# Tuning a nanobody against a MarR family regulator

How can a binder cover exposed hydrophobic side chains without stranding the charged groups beside them? That is the problem posed by this site on a MarR family winged helix-turn-helix transcriptional regulator from Apilactobacillus kunkeei, where phenylalanines and leucines lie among aspartates, glutamates and lysines. All structures and outcomes here are predictions from a structural model and have not been tested by experiment.

The target sequence is: MHPTNLQNNLISMQISVIDFLTLFKDQEMFQKDIEHEFNIRRSTASTLLKRMEDKGLIRRAESNKDARQKQVILTDLAVQYEDDIQKFKVETQQQIHSFLSDEEYASLESSLDKIIKHMGD

The starting binder, a 117-residue nanobody (VHH), is: QVQLVESGGGLVQAGDSLRLSCAASGRTFERISLGWFRQAPGKERERVASILRAGGRTDYADSVKGRFTISRDNAKRTLYLQMNTLKPEDTAVYYCAANVAFLLSYWGQGTQVTVSS

The predicted pose of the binder on its target:
Amino acid sequence: MHPTNLQNNLISMQISVIDFLTLFKDQEMFQKDIEHEFNIRRSTASTLLKRMEDKGLIRRAESNKDARQKQVILTDLAVQYEDDIQKFKVETQQQIHSFLSDEEYASLESSLDKIIKHMGD
Amino acid sequence: QVQLVESGGGLVQAGDSLRLSCAASGRTFERISLGWFRQAPGKERERVASILRAGGRTDYADSVKGRFTISRDNAKRTLYLQMNTLKPEDTAVYYCAANVAFLLSYWGQGTQVTVSS
Repeated sequence: MHPTNLQNNLISMQISVIDFLTLFKDQEMFQKDIEHEFNIRRSTASTLLKRMEDKGLIRRAESNKDARQKQVILTDLAVQYEDDIQKFKVETQQQIHSFLSDEEYASLESSLDKIIKHMGD
Repeated sequence: QVQLVESGGGLVQAGDSLRLSCAASGRTFERISLGWFRQAPGKERERVASILRAGGRTDYADSVKGRFTISRDNAKRTLYLQMNTLKPEDTAVYYCAANVAFLLSYWGQGTQVTVSS
């Protein structure tokens, strides 16, 4: 299985940001929402979003709700990757599952949940 | 993985109130950004309300502002949607959905809300 276009064009953090913004596409989203969602510092979020902007994945726009902040909006290019992101998610899960028994896979999911819980503190 | 189960839907009359619940199974509820969405027959699914993970903000679609309230109870691992002053145009299947940072998004199966005039 070869999700080459996704692997060649996006890093994993950019994938996560696109997925997050896709779910909440019907509302204004700001850099602070991304900082909060991913528990990253403002400087890290600024660098990430600048790189995404340079790749044409996001654009900034004036807010109708808060003049002090600019919206972060997915471009058509990022939206075109949504199907590829879903395929990548499914294929990655299938690949991992092919290496692991059902019990091992369930254990992996449980372990990752514990890690994520503690990292978010 | 996160499983989401909506409940509390039903048939009500215009002007009535209804509270929807979304029970989340899994150990990451505190880190989950959540939303209520709805889909009426023949229409695209639309966001109704959102509440970003703990400490995050809430947001409402213009069509429900002042009538609907989203809230979460982390101890019960439950998301709520309080729907007041219901209108026939609120008739839809209501879904909860979650984004777990780095684990992506999950959807519930939906609960029907029907508002008769």

Numbering runs sequentially along each chain and follows no antibody scheme. Every mutation is in the binder, and each step is compared with the parent sequence, meaning the best design so far.

## Leu52Ala

What happens when Leu52 in CDR2 shrinks to alanine?

Predicted binding is weaker. The leucine rests against target Phe20, Phe24 and Asp33, and a methyl group is probably too small to cover that patch. The variant has no reliable pose, so its own contacts are unknown.

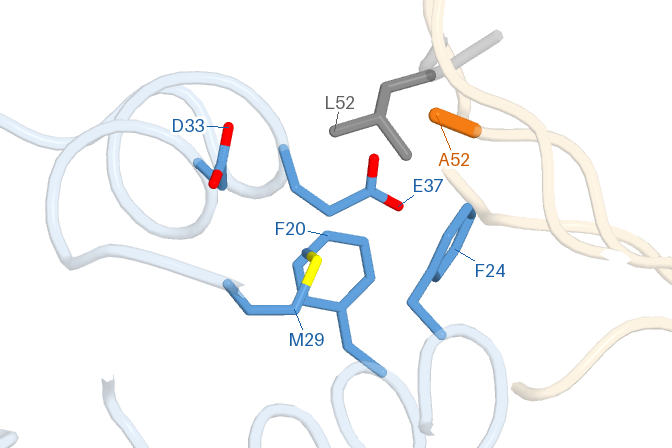
Leu52Ala near target Phe20, Phe24 and Asp33, with the old side chain gray, the new one orange and target residues blue. Each close-up shows one of several predicted models, with close polar atoms joined by dashes; only those that persist from model to model count as bonds in the text.

## Ala98Ser

Does it matter if Ala98, at the base of CDR3, gains a hydroxyl?

Ala98Ser is computed to be unfavorable. Either residue only grazes target Leu23, but neighboring binder Asn99 loses its hydrogen bond to target Asp19, and binder Arg47 loses a backbone bond to target Asp26. The effect may be indirect, through the seating of the loop.

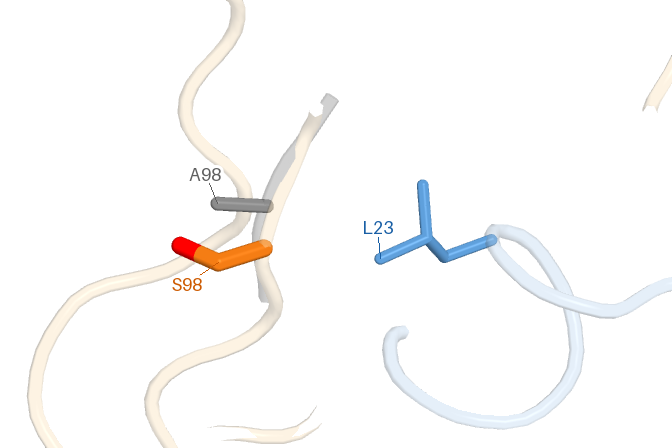
Ala98Ser beside target Leu23.

## Arg27Lys and Arg57Tyr

How does the binder fare with Arg27Lys in CDR1 and Arg57Tyr in CDR2?

It is a much poorer predicted binder, with no dependable pose. Arg27 hardly reaches target Asp113, whereas Arg57 forms a salt bridge with target Asp33, bonds to the Glu28 backbone and lies against Phe30. Losing that charge pair is a plausible cause, though the mutations are not separated.

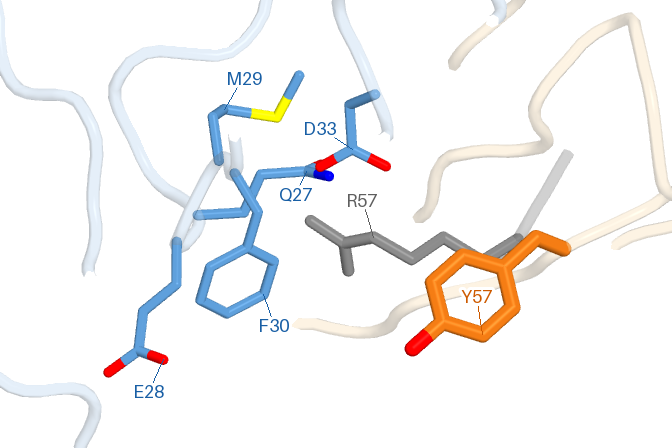
Arg57Tyr laid onto the parent's pose, near target Glu28, Phe30 and Asp33.

## Ser105Glu

What is the effect of replacing Ser105 in CDR3 with glutamate?

Ser105Glu is expected to reduce affinity sharply. The serine hydrogen-bonds to target Asp19 through both backbone and side chain. No trustworthy pose emerges for glutamate, which would probably crowd that spot and repel the aspartate.

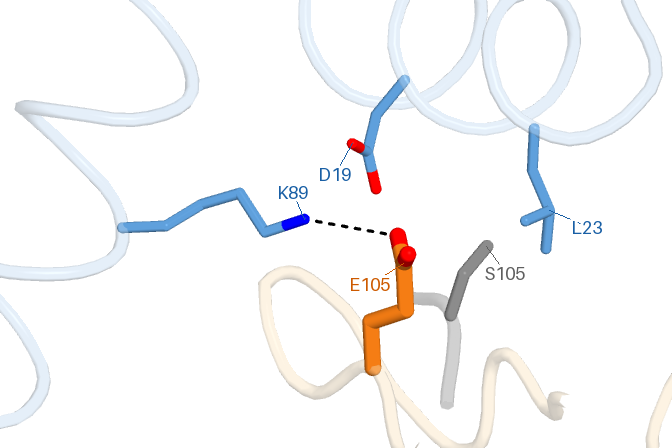
Ser105Glu near target Asp19, Leu23 and Lys89.

## Leu34Val and Arg57Leu

What follows from Leu34Val in CDR1 together with Arg57Leu in CDR2?

Predicted binding is far weaker, and the pose is uncertain. Leu34 only brushes target Phe24. Leucine at 57 could offer hydrophobic contact to target Phe30 but cannot pair with Asp33, which again suggests a role for the arginine without isolating it.

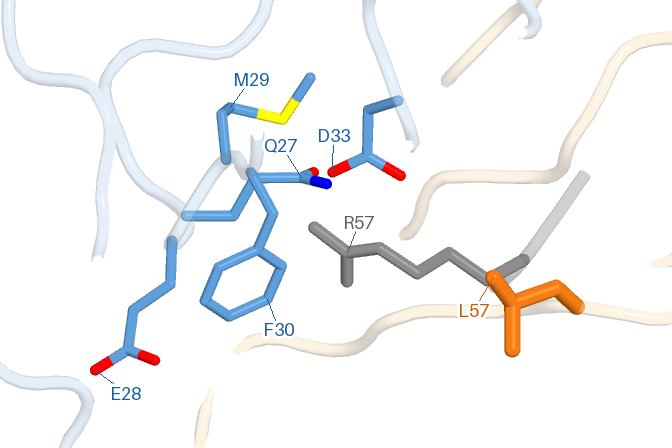
Arg57Leu laid onto the parent's pose, near target Glu28, Phe30 and Asp33.

## Arg31Leu and Leu104Gly

How do Arg31Leu in CDR1 and Leu104Gly in CDR3 act together?

They are predicted to strengthen binding greatly, and this variant becomes the parent sequence. Arg31 scarcely touches target Lys117, a like charge, while Leu31 settles against Asp113 and Lys117. Gly104 gives up the leucine's packing on target Lys89.

Nearby, binder Phe102 reaches target Met119, Asn99 trades its hydrogen bond from target Asp19 to Glu37, and Ser105 loses its side-chain bond to Asp19. Better CDR1 packing, a freer CDR3 or both could account for the gain.

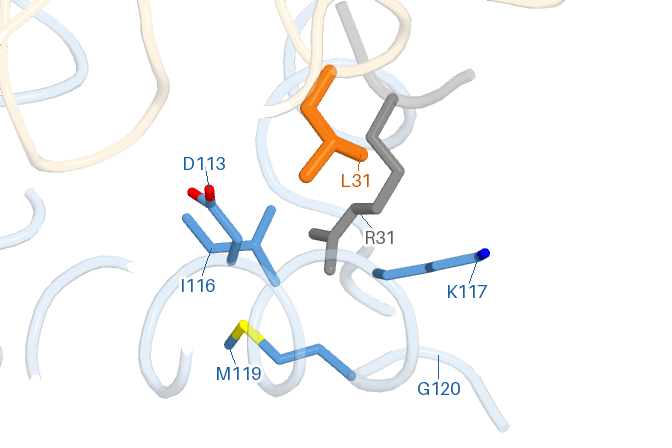
Arg31Leu near target Asp113, Ile116 and Lys117.

## Ser105Met

What does methionine do in place of Ser105 in CDR3?

Ser105Met is predicted to weaken binding. In this parent the serine makes only light contact. Methionine packs against target Asp19 and Leu23, with backbone bonds to Asp19, Gln86 and Lys89, but the pose shifts and binder Arg27, Leu31 and Ser33 lose packing. The longer side chain seems to gain local contact at the expense of the wider fit.

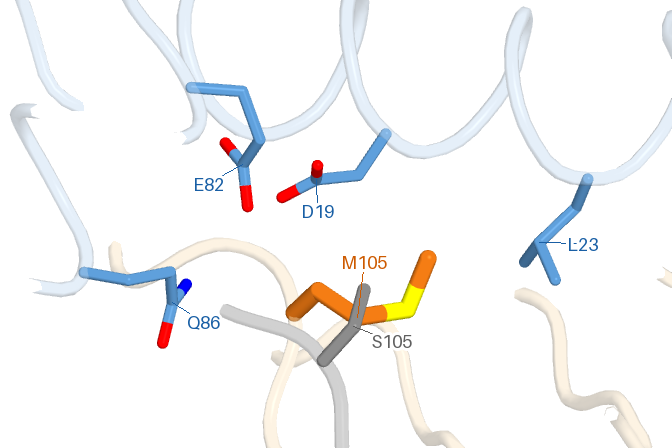
Ser105Met near target Asp19, Leu23 and Gln86.

## Leu103Ser

What results when Leu103 in CDR3 becomes a small, polar serine?

Leu103Ser is expected to enhance affinity and is carried forward. The leucine's only steady contact is a backbone bond to target Lys89, which the serine merely skims. Binder Phe102 gains a backbone bond to target Ser16, and Thr28 now packs on target Asp113. Shedding a hydrophobic side chain with no packing partner may let the loop settle better.

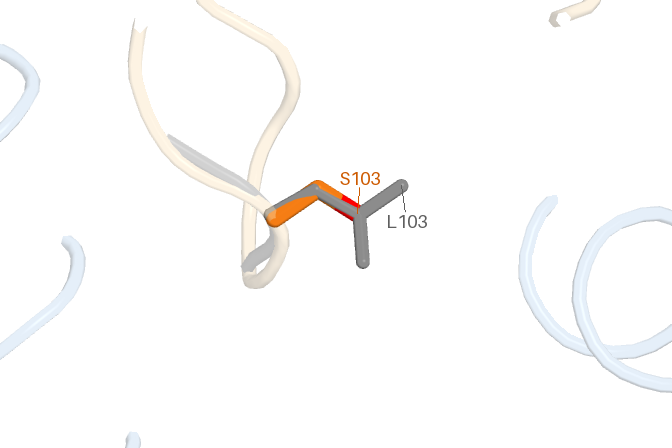
Leu103Ser, with no target residue close enough to be drawn.

## Leu31Gln and Asn99His

Where do Leu31Gln in CDR1 and Asn99His in CDR3 leave the design?

Predicted binding is essentially unchanged, and the parent stays. His99 keeps the asparagine's bond to target Glu37 and extends its packing from Phe20 to Asp19, Glu37 and Phe38. Gln31 loses the leucine's hold on target Asp113 and Ile116, and binder Thr28 also lets go of Asp113. A gain and a loss may be cancelling.

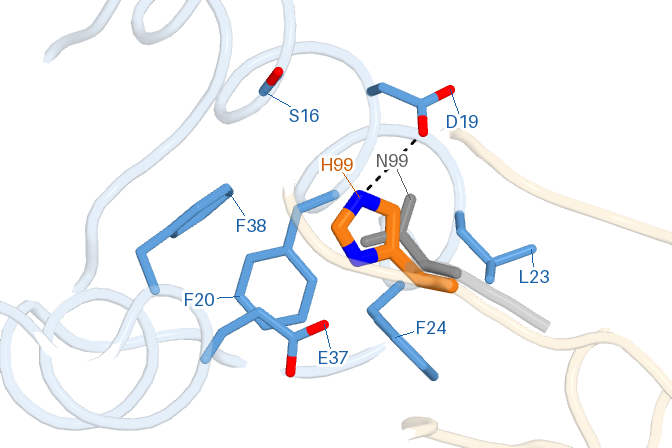
Asn99His among target Asp19, Phe20, Glu37 and Phe38.

## Leu34Ile and Ala97Asn

What comes of combining Leu34Ile in CDR1 with Ala97Asn in CDR3?

The pair is computed to be strongly unfavorable. Ala97 packs against target Leu23, which the larger, polar asparagine hardly touches, while position 34 stays marginal to the interface. The pose moves, and binder Thr28 leaves target Asp113. Either mutation might disturb the base of the loops.

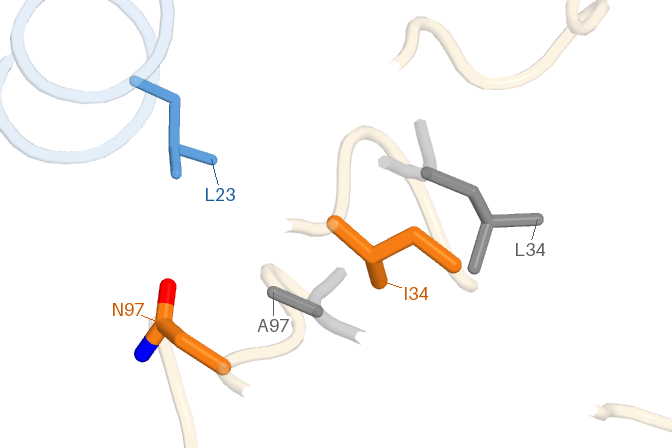
Ala97Asn and Leu34Ile with target Leu23.

## Ser33Pro and Gly55Glu

How does the design respond to Ser33Pro in CDR1 plus Gly55Glu in CDR2?

The variant is a poorer predicted binder. Proline packs on target Phe20, Phe24 and Glu37 but cannot donate the serine's hydrogen bond to Glu37. Glu55 finds no steady partner where glycine brushed target His36, and binder Gln1 and Arg27 lose contact with target Glu109. Either mutation could be responsible.

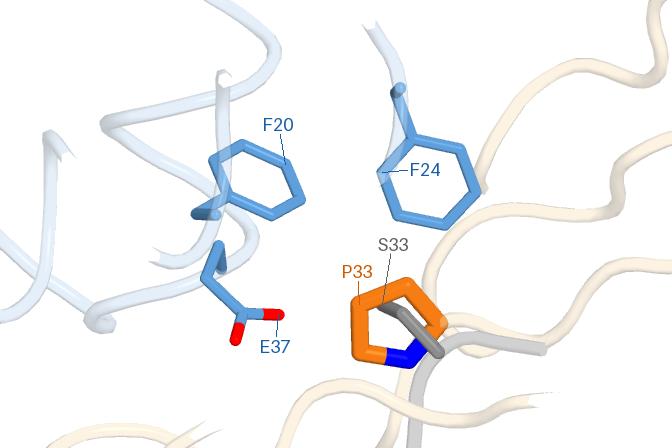
Ser33Pro near target Phe20, Phe24 and Glu37, with the old binder laid onto the new pose.

## Phe102Ile and Ser105Pro

What happens when CDR3 carries both Phe102Ile and Ser105Pro?

Predicted binding becomes much weaker. Phe102 nestles among target Met13, Phe38, Ile116 and Met119, whereas isoleucine makes only glancing contacts and loses the backbone bond to Ser16. Pro105 packs on target Asp19 but has no backbone NH to offer it. An underfilled pocket is a likely cause, and proline's rigidity may contribute.

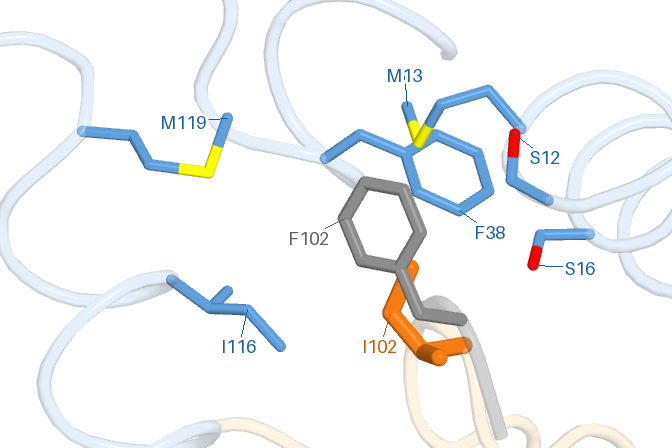
Phe102Ile near target Met13, Phe38, Ile116 and Met119.

## Arg57Tyr and Asn99Leu

What is the outcome of Arg57Tyr in CDR2 alongside Asn99Leu in CDR3?

Together they are expected to reduce affinity. Tyr57 only skims target Gln27, Glu28 and Asp33, and the salt bridge is gone. Leu99 packs on target Asp19, Phe20, Leu23 and Glu37 but cannot hydrogen-bond to Glu37. Both remove a donor from an acidic partner, and the extra packing apparently does not compensate.

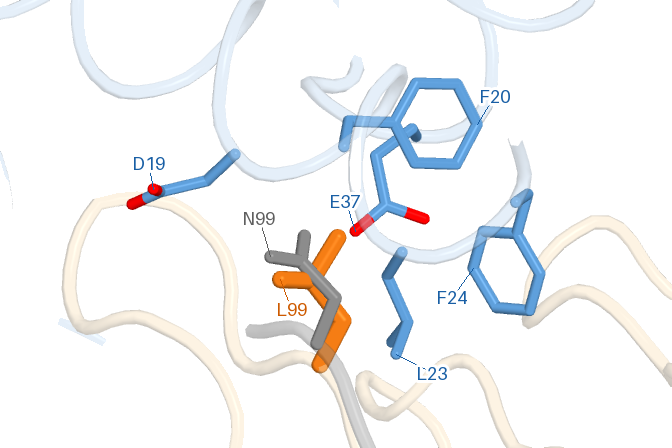
Asn99Leu among target Asp19, Phe20, Leu23 and Glu37.

## Ala98Tyr

How does an aromatic ring fare in place of Ala98 in CDR3?

Ala98Tyr is computed to be highly unfavorable. Tyrosine gets no more contact with target Leu23 than alanine does, and binder Asn99 loses its bond to target Glu37. As with serine here, the neighbor is disturbed, suggesting that alanine helps position CDR3.

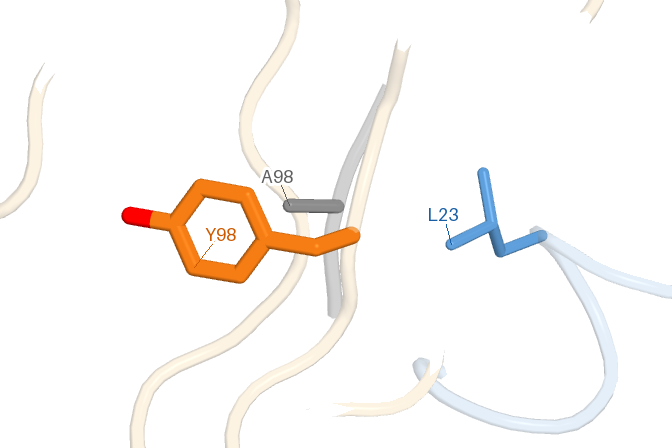
Ala98Tyr beside target Leu23.

## Gly55Thr

What does threonine change when it replaces Gly55 in CDR2?

Gly55Thr is predicted to weaken binding. Threonine packs on target His36, which glycine only brushes, and binder Arg53 gains a salt bridge with target Glu37. However, binder Asn99 and Phe102 lose their bonds to target Glu37 and Ser16. The turn may need glycine's flexibility, though the contacts do not establish this.

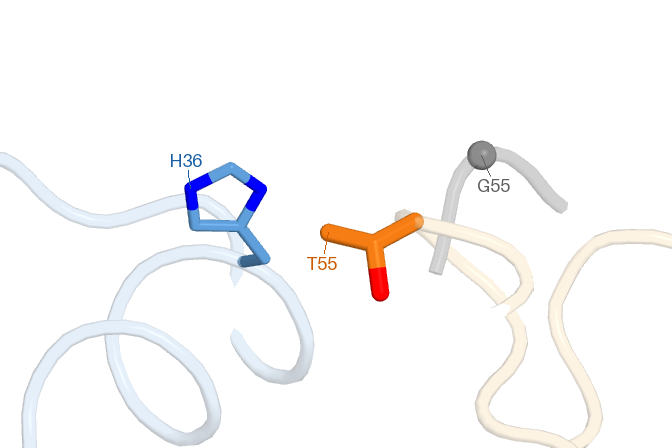
Gly55Thr beside target His36.

## Ser33Phe and Arg53Leu

What do Ser33Phe in CDR1 and Arg53Leu in CDR2 do as a pair?

They give a far poorer predicted binder with no reliable pose. In the parent, Ser33 bonds to target Glu37, and Arg53 packs on His36 and Glu37 while bonding to the Glu37 backbone. Hydrophobic replacements would plausibly leave this polar edge short of donors.

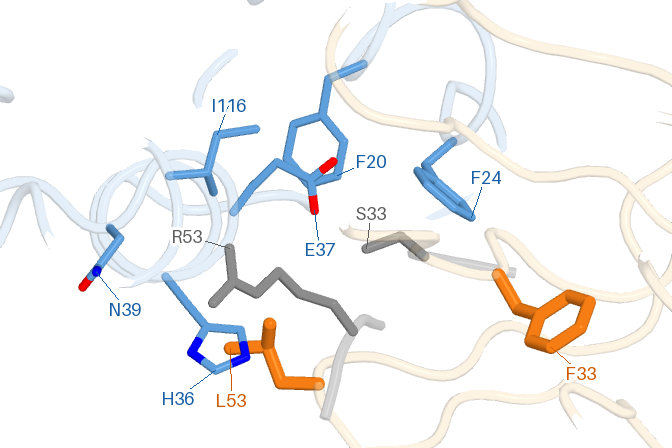
Arg53Leu and Ser33Phe laid onto the parent's pose, near target Phe24, His36 and Glu37.

## Ser33Arg

What if Ser33 in CDR1 becomes arginine?

Ser33Arg is computed to be about neutral and is not kept. Arginine forms a salt bridge with target Glu37 and spreads across Phe20, Phe24 and Phe38. Meanwhile, binder Asn99 loses its bond to target Glu37, and Phe102 slips off target Phe38. The position tolerates bulk, but the new contacts seem to displace existing ones.

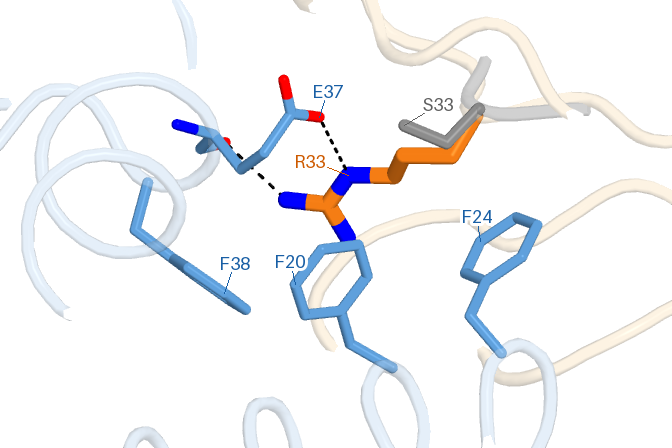
Ser33Arg among target Phe20, Phe24, Glu37 and Phe38.

## Ile32Leu and Asn99His

How does Ile32Leu in CDR1 combine with Asn99His in CDR3?

Predicted binding is stronger, and both mutations join the parent sequence. His99 hydrogen-bonds to target Asp19 as well as Glu37, and its ring lies against Phe20 and Phe38, where asparagine packs only on Phe20. Neither residue at 32 touches the target steadily. Histidine is the more visible explanation, but an indirect effect of Leu32 cannot be excluded.

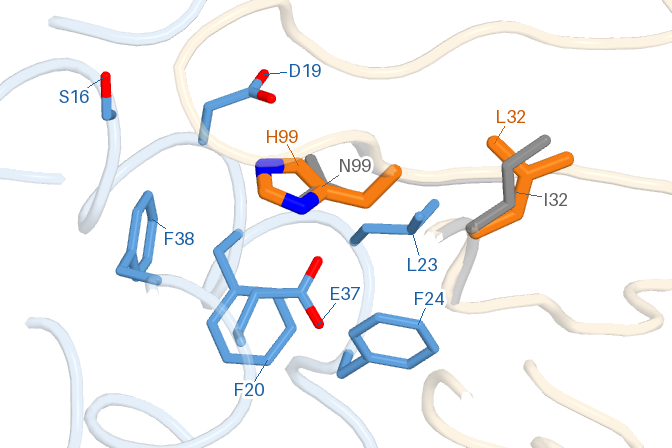
Asn99His and Ile32Leu with target Asp19, Phe20, Glu37 and Phe38.

## Thr28Ala and Leu34Gln

What is the effect of Thr28Ala and Leu34Gln, both in CDR1?

Predicted affinity hardly moves, so the parent is retained. Ala28 keeps the backbone bond and packing with target Asp113 but lacks threonine's side-chain bond, and Gln34, like leucine, only grazes target Phe24. Binder Glu30 gains a salt bridge with target Lys117, perhaps offsetting the loss of CDR2 backbone bonds to target His36.

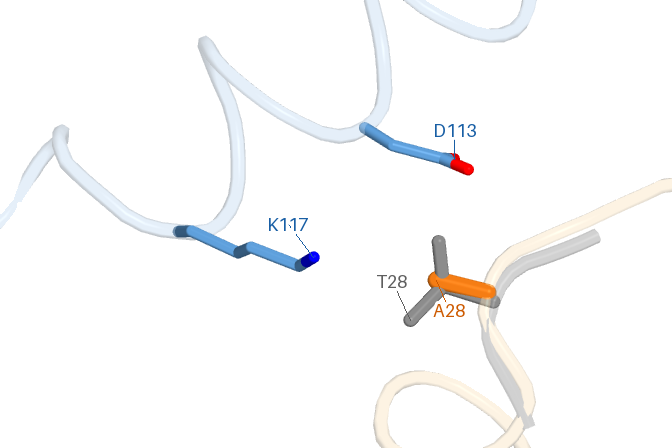
Thr28Ala near target Asp113 and Lys117.

## The resulting design

The best design carries Arg31Leu, Ile32Leu, Asn99His, Leu103Ser and Leu104Gly. It is a far better predicted binder than the start, and its interface is modelled with confidence.

Its sequence is: QVQLVESGGGLVQAGDSLRLSCAASGRTFELLSLGWFRQAPGKERERVASILRAGGRTDYADSVKGRFTISRDNAKRTLYLQMNTLKPEDTAVYYCAAHVAFSGSYWGQGTQVTVSS

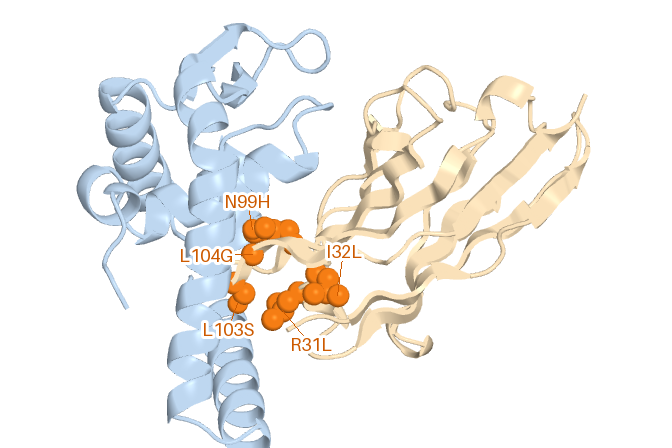
The whole final complex, with the target pale blue, the binder pale orange and the side chains that differ from the start as orange spheres.

## What this target wants from a binder

The predictions favor hydrophobic side chains that fit the target's nonpolar patches: binder Leu52 on target Phe20 and Phe24, Phe102 among target Met13, Phe38, Ile116 and Met119, and Leu31 against target Ile116. Framework Phe37 and Trp107 cover target Leu23. Of these, only Leu52 is tested alone.

Around that packing, they favor donors and positive charges facing the target's acids. Binder Arg57 pairs with target Asp33, Arg27 with Glu109 and Asp113, and Ser33 with Glu37, while Arg47 and Arg53 bond to the target's backbone. His99 appears to suit both needs, bonding to target Asp19 and Glu37 while packing on aromatic rings.

Small residues are preferred at binder Gly55, Ala98, Ser103 and Ser105, and probably at Ala97 and Gly104. The predictions argue against an acid facing target Asp19, against stripping donors from around target Asp33 and Glu37, and against added bulk that wins local contacts while unsettling the rest of the interface.